Mutating a nanobody against a DUF4286 domain-containing protein

The target is a DUF4286 domain-containing protein from Bacteroidota.

Target sequence: MYIYNVTINIENSVHDQWLEWMKSEHIPAMLDTGKFSKALMTKVQVEEEMGGVTYSIQYRTDSKETLQRYYEENADELRAQSRVFEGKFVAFRTELEIVCEQ

Starting nanobody, numbered sequentially rather than by an antibody scheme: QVQLQESGGGLVQPGGSLRLSCAASGFTFSSYPMSWVRQAPGEGREWVSSIEHIFGDKYYADSVKGRFTIARDNVKNTLYLLMDSLKSDDTAVYYCARGALYARADSWGQGTQVTVSS

Co-folded model of the target and the binder:
Amino acid sequence: MYIYNVTINIENSVHDQWLEWMKSEHIPAMLDTGKFSKALMTKVQVEEEMGGVTYSIQYRTDSKETLQRYYEENADELRAQSRVFEGKFVAFRTELEIVCEQ
Amino acid sequence: QVQLQESGGGLVQPGGSLRLSCAASGFTFSSYPMSWVRQAPGEGREWVSSIEHIFGDKYYADSVKGRFTIARDNVKNTLYLLMDSLKSDDTAVYYCARGALYARADSWGQGTQVTVSS
């Protein structure tokens, strides 16, 4: 079991619009690829040097192979959906393996 | 054993250009996002630019958009900042950093001084 984690810092000027879009459109579109079974979106409780608000969105996938297929088949299109917010966010990605869940 | 060493700073006139380099060793460079951060005298640190490692997306602070370009060479393990149209407000020590967004960078270089003055 793997997690595709996207950490996003979003500027205050577009925060509410972006958050609603994430919840109502983008996260559902990520799940509709059929490559992720669950998404957990959390607000990071630290101030960033760049300002804005930081979120982590963790997409659960069954394998590293499935995540590689997401990169090959879907990622360009899904990442392009964020272009309406171009210049207003920074996104870093981390691949995580679930070692334990209790 | 993470090592980051910046170079390429100097004195330049307003409107001039500089290319900063950051040589990286002690880690798999291509597996990490990289950033430039600067600090002017008596100021806090200011994020300048980042480049992420999976898709190569580039990000810039508003104060430098259109003037600065971040790049990386994963063969040479080197991060670059190409600075054009320099202004006096760009005067600072520039640091190369490795790190995640919601935590401070986990490794820093010693910095390179950029001075923009007539």

All structures and binding effects described here are computed predictions, not measurements.

The first mutant combines D57Y and Y59R in the nanobody's CDR2, and predicted affinity falls sharply. In the parent sequence, D57 forms salt bridges with target R79 and R93, while Y59 lies against target F89, V90 and A91 and hydrogen-bonds to the A91 backbone. The mutant cannot be placed reliably. Removing a negative charge and adding a positive one near two arginines is plausibly unfavorable, though the two effects cannot be separated.

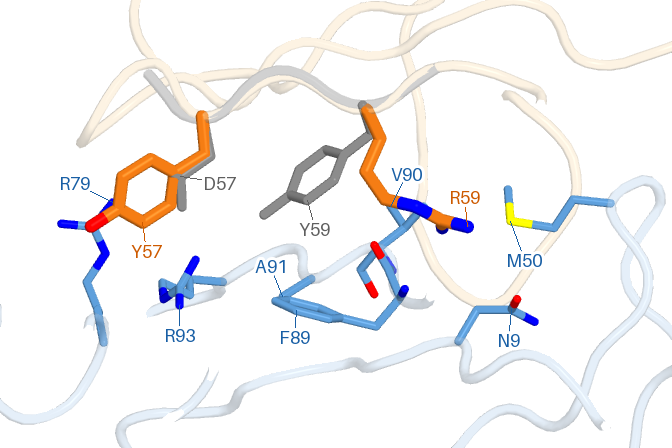
D57Y and Y59R are laid onto the parent pose near target R79, A91 and R93, with old side chains gray, new ones orange and target residues blue. Throughout, dashed lines are the polar contacts of just the one model drawn; only those that persist from model to model count as bonds in the text.

I54W, also in CDR2, is predicted to diminish binding. Isoleucine touches target Y71, R93 and E95, whereas tryptophan reaches only Y71. The bulky ring seems to fit this spot less well than a compact, branched side chain.

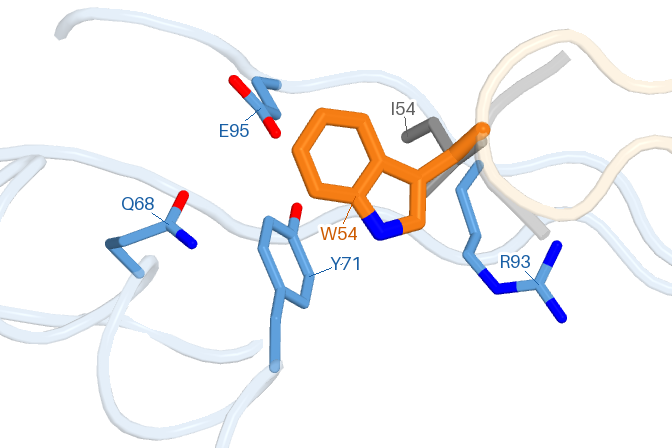
I54W is shown with target Q68, Y71, R93 and E95.

Pairing F55Y with D57T gives a predicted loss. F55 in CDR2 rests against target Y71, A75 and R79, all helical, and strand residue R93. The mutant adds a hydroxyl to this ring and removes the charge behind the D57 salt bridges. Either could matter, and its modelled position is too uncertain to say more.

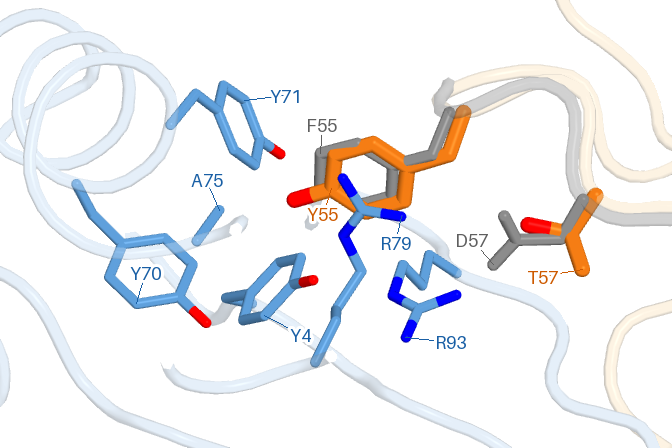
F55Y and D57T appear beside target Y71, A75, R79 and R93.

With H53T in CDR2, predicted affinity rises. Histidine and threonine both merely graze target R93, and framework K65 loses a hydrogen bond to the backbone of target G87, so the contacts do not explain the gain. H53T joins the parent sequence.

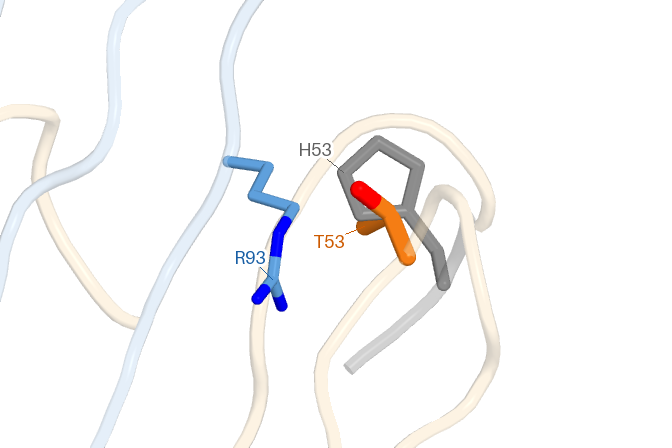
H53T is shown next to target R93.

R104L in CDR3 is predicted to boost binding further. Both side chains contact target V46, a nonpolar neighbor that may suit leucine better than charged arginine. The nanobody also shifts: its A100 meets target F92, W47 gains a backbone hydrogen bond to target E49, and the K65 bond returns. In exchange, S50 leaves target F92, and L101 loses its contact with target T94 and its backbone hydrogen bond to target T7. The benefit may come partly from this rearrangement. R104L is carried forward.

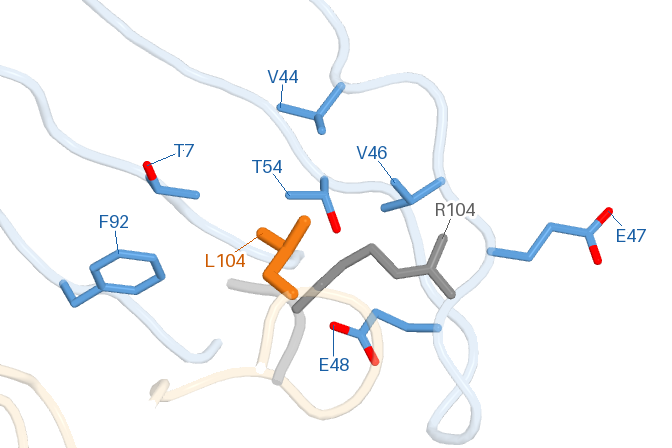
R104L sits among target V44, V46, E48 and F92.

Combining P33F in CDR1 with F55Q brings a large predicted loss. The new F33 keeps proline's contact with target F92 and adds V90. Q55 hydrogen-bonds to target R79 and still touches R93, but gives up Y71 and A75. The pose shifts, making some contacts and breaking others. Lost nonpolar contact at 55 or extra bulk at 33 could be responsible.

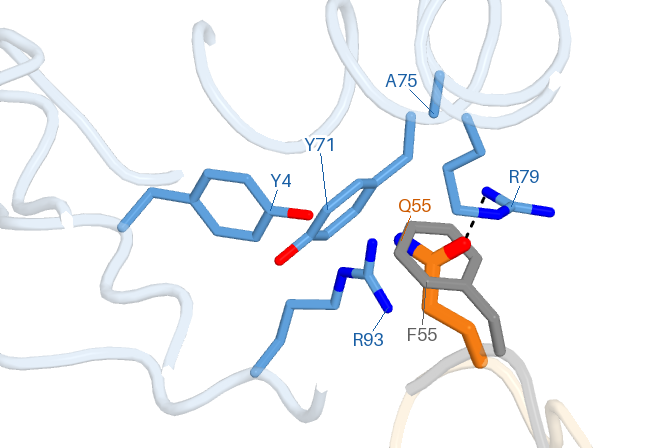
F55Q is shown with target Y71, A75, R79 and R93.

Predicted affinity falls steeply with L101H in CDR3. Leucine nestles among target N9, M50, V90 and F92, while histidine finds no consistent partner. Hydrogen bonds from nanobody W47, K65 and Y102 also disappear. This largely hydrophobic patch probably accommodates a polar ring poorly.

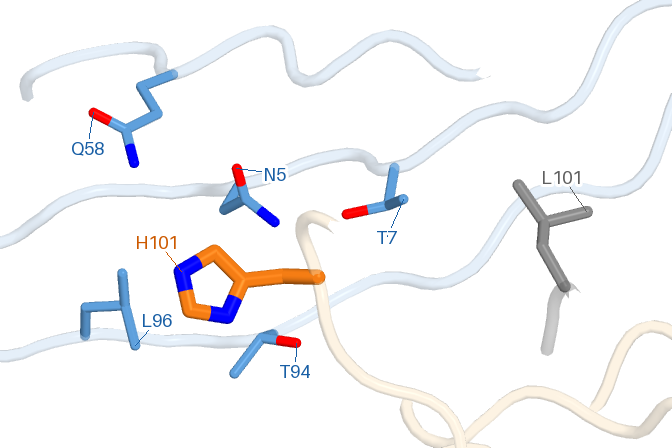
L101H is shown near target T7, T94 and L96, with the parent laid onto the mutant's pose.

Y59L is predicted to diminish binding greatly. Tyrosine covers target strand residues F89, V90 and A91 and hydrogen-bonds to the A91 backbone; with leucine, no dependable pose emerges. Leucine is hydrophobic but lacks both ring and hydroxyl, which suggests that hydrophobicity alone is not enough here.

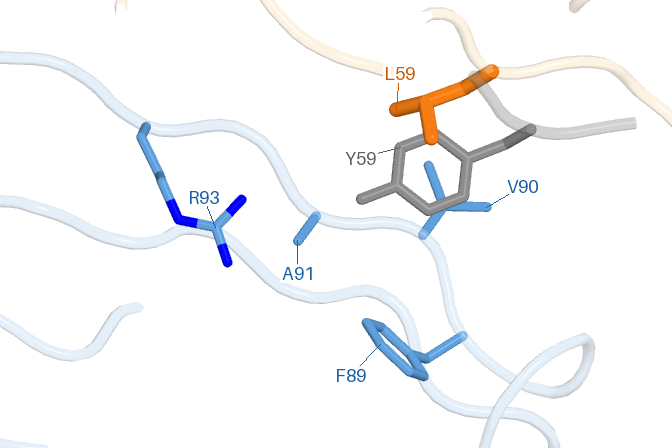
Y59L appears beside target F89, V90, A91 and R93.

Y102R in CDR3 yields a predicted loss. Y102 touches target E49 and makes a backbone hydrogen bond to E48 in the same loop. Arginine instead hydrogen-bonds to target N9 and forms a salt bridge with E11, while nanobody W47 loses its hold on target E49 and M50. The new salt bridge apparently does not repay the lost loop contacts.

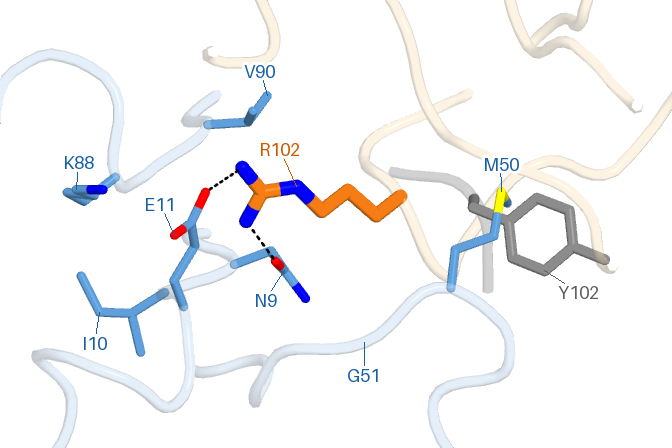
Y102R is shown near target N9, E11 and M50, with the parent laid onto the mutant's pose.

For E52H in CDR2, the predicted loss is large. Glutamate lies against target F92 and forms a salt bridge with R93, and the histidine mutant has no trustworthy placement. A mostly neutral ring cannot reproduce that charge pairing, which is a likely cause.

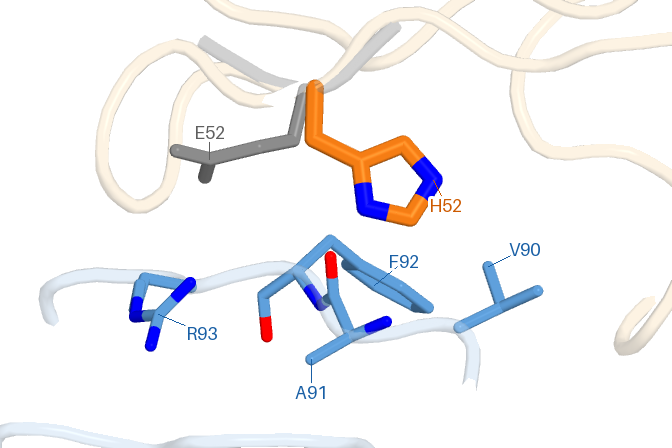
E52H is laid onto the parent pose beside target F92 and R93.

When E52Q accompanies Y102R, predicted affinity again falls sharply. The pose is too uncertain to tell what replaces the parent's contacts with target F92, R93, E48 and E49. Glutamine keeps roughly glutamate's shape without its charge, so the result fits a need for an acid at 52, although Y102R is already unfavorable alone.

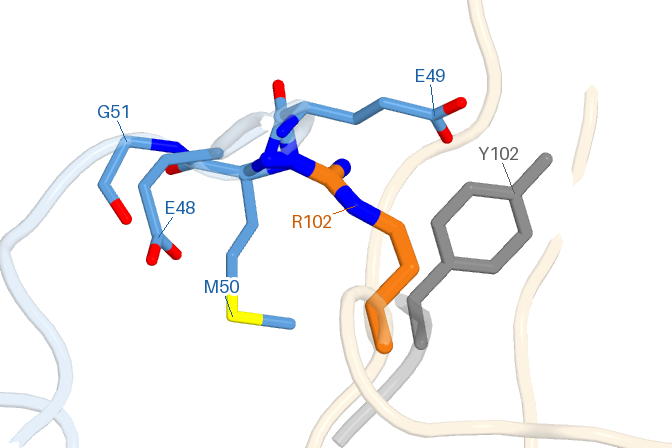
Y102R appears with target E48, E49, M50 and G51.

I54W, now made in a parent sequence carrying H53T and R104L, gives a large predicted loss. This time tryptophan retains isoleucine's contacts with target Y71, R93 and E95, but nanobody D57 loses its salt bridge to R93, and the K65 hydrogen bond goes too. A large side chain may keep its own partners yet disturb those of its neighbors.

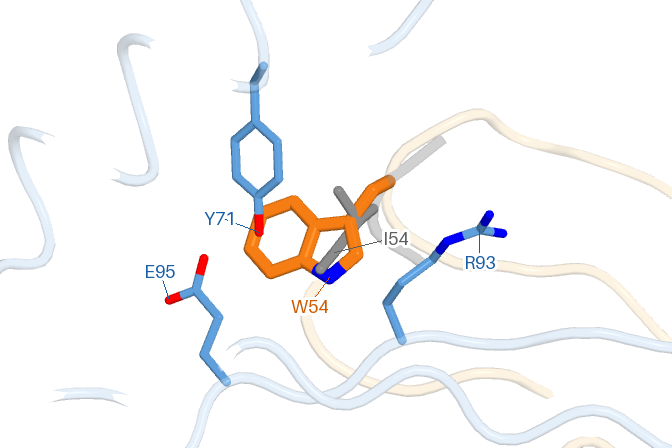
I54W is shown against target Y71, R93 and E95.

Together, S50F and Y59W in CDR2 are predicted to diminish binding severely. S50 only brushes target V90, whereas F50 presses on V90 and A91. W59 contacts target M50 and V90, giving up tyrosine's contacts with F89 and A91, including the backbone hydrogen bond. Losing that bond may matter, as may crowding between two enlarged side chains.

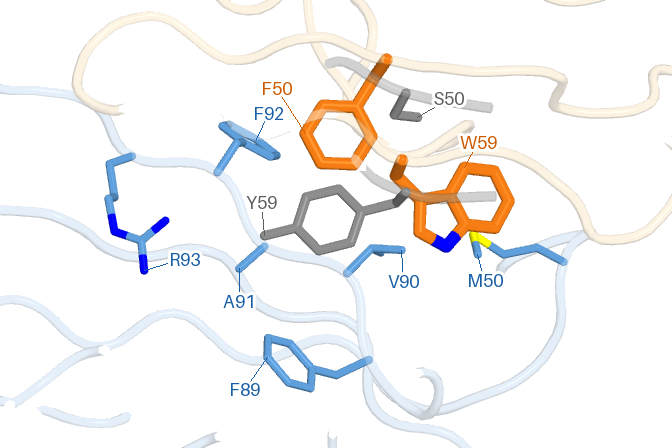
S50F and Y59W are shown with target M50, F89, V90 and A91.

F55L with Y102I produces a predicted gain. L55 keeps target Y71, R79 and R93 but releases A75, and I102 preserves both the backbone hydrogen bond to target E48 and the contact with E49. Elsewhere, framework R45 gains a salt bridge to target E49, E52 hydrogen-bonds to the backbone of target R93, and L104 reaches target F92, while the W47 and K65 hydrogen bonds are lost. Smaller aliphatic side chains may let the interface settle better, but neither mutation can be credited alone. Both enter the parent sequence.

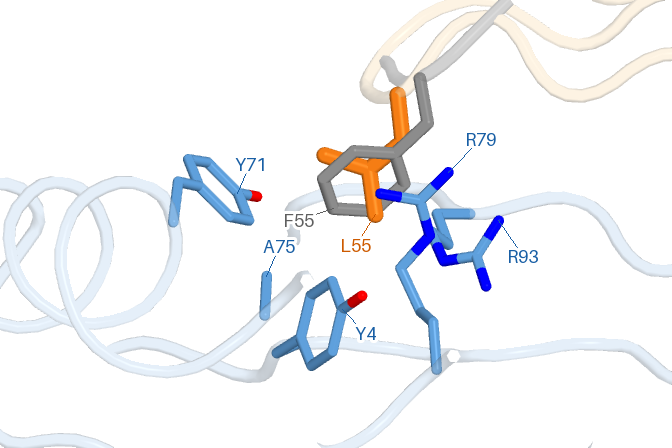
F55L appears beside target Y71, A75, R79 and R93.

Predicted affinity drops steeply with I54N. Isoleucine now contacts target Y71, R93, T94 and E95, while asparagine hardly reaches Y71. Nanobody L55 and D57 also lose their interactions with target R93. Asparagine is similar in size but polar, so, taken with I54W, this suggests that both nonpolar character and shape count.

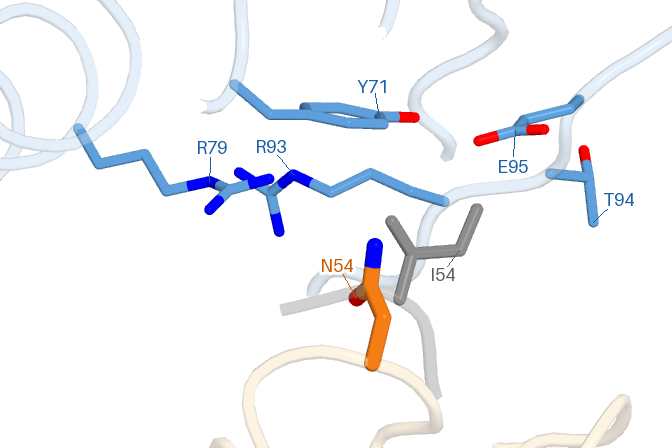
I54N is shown with target Y71, R93, T94 and E95.

The double mutant E52W and L101N shows a large predicted loss. It removes the acid that pairs with target R93 and puts a polar amide where leucine meets target N9, M50, V90 and F92. No reliable pose results. The blame cannot be divided, though single mutations at both positions are also costly.

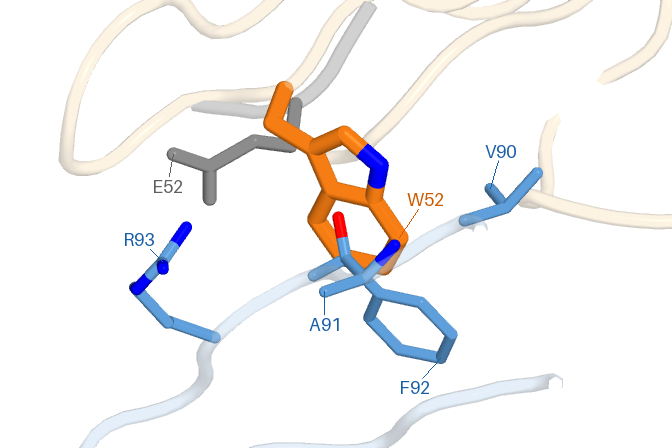
E52W is laid onto the parent pose near target F92 and R93.

D57L is predicted to diminish binding greatly. Aspartate's salt bridges with target R79 and R93 give way to glancing contact. Farther away, nanobody R45 loses its salt bridge, L101 leaves target M50, and the I102 backbone bond moves from target E48 to E49. As a single mutation, this is the clearest sign that negative charge at 57 matters.

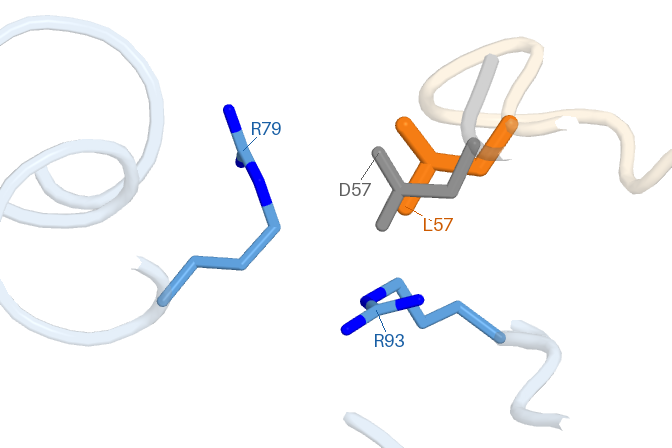
D57L appears with target R79 and R93.

The best design carries H53T, F55L, Y102I and R104L, and its predicted binding is far better than that of the starting nanobody, with a confidently modelled interface.

Final sequence: QVQLQESGGGLVQPGGSLRLSCAASGFTFSSYPMSWVRQAPGEGREWVSSIETILGDKYYADSVKGRFTIARDNVKNTLYLLMDSLKSDDTAVYYCARGALIALADSWGQGTQVTVSS

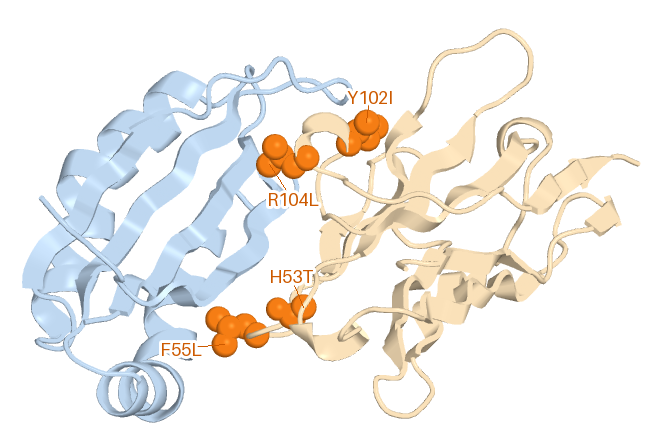
The whole final complex is shown with the target pale blue, the nanobody pale orange and side chains that differ from the start as orange spheres.

Against this target, the predictions favor a binder with acidic side chains facing the arginines: E52 for target R93, and D57 for target R79 and R93. Beside them, they favor nonpolar residues of moderate size against target Y71 and R93, with isoleucine at 54 and leucine at 55. Tyrosine is preferred at 59, where it both covers the target strand from F89 to A91 and hydrogen-bonds to its backbone.

In CDR3, the predictions favor leucine at 101 for the patch of target M50, V90 and F92, and leucine over arginine at 104. Binder I102 and A103 hold target E48 through backbone hydrogen bonds, although isoleucine at 102 and leucine at 55 are supported only as a pair. Threonine is preferred to histidine at 53 for no evident structural reason. Binder P33, R45 and W47 round out the interface, meeting target F92, E49, and M50 with V90, respectively.

The predictions argue against removing either acid, placing polar residues at 54 or 101, enlarging 54 to tryptophan, replacing Y59, or putting arginine at 102. A new hydrogen bond or salt bridge is best judged alongside whatever the rest of the modelled interface gives up.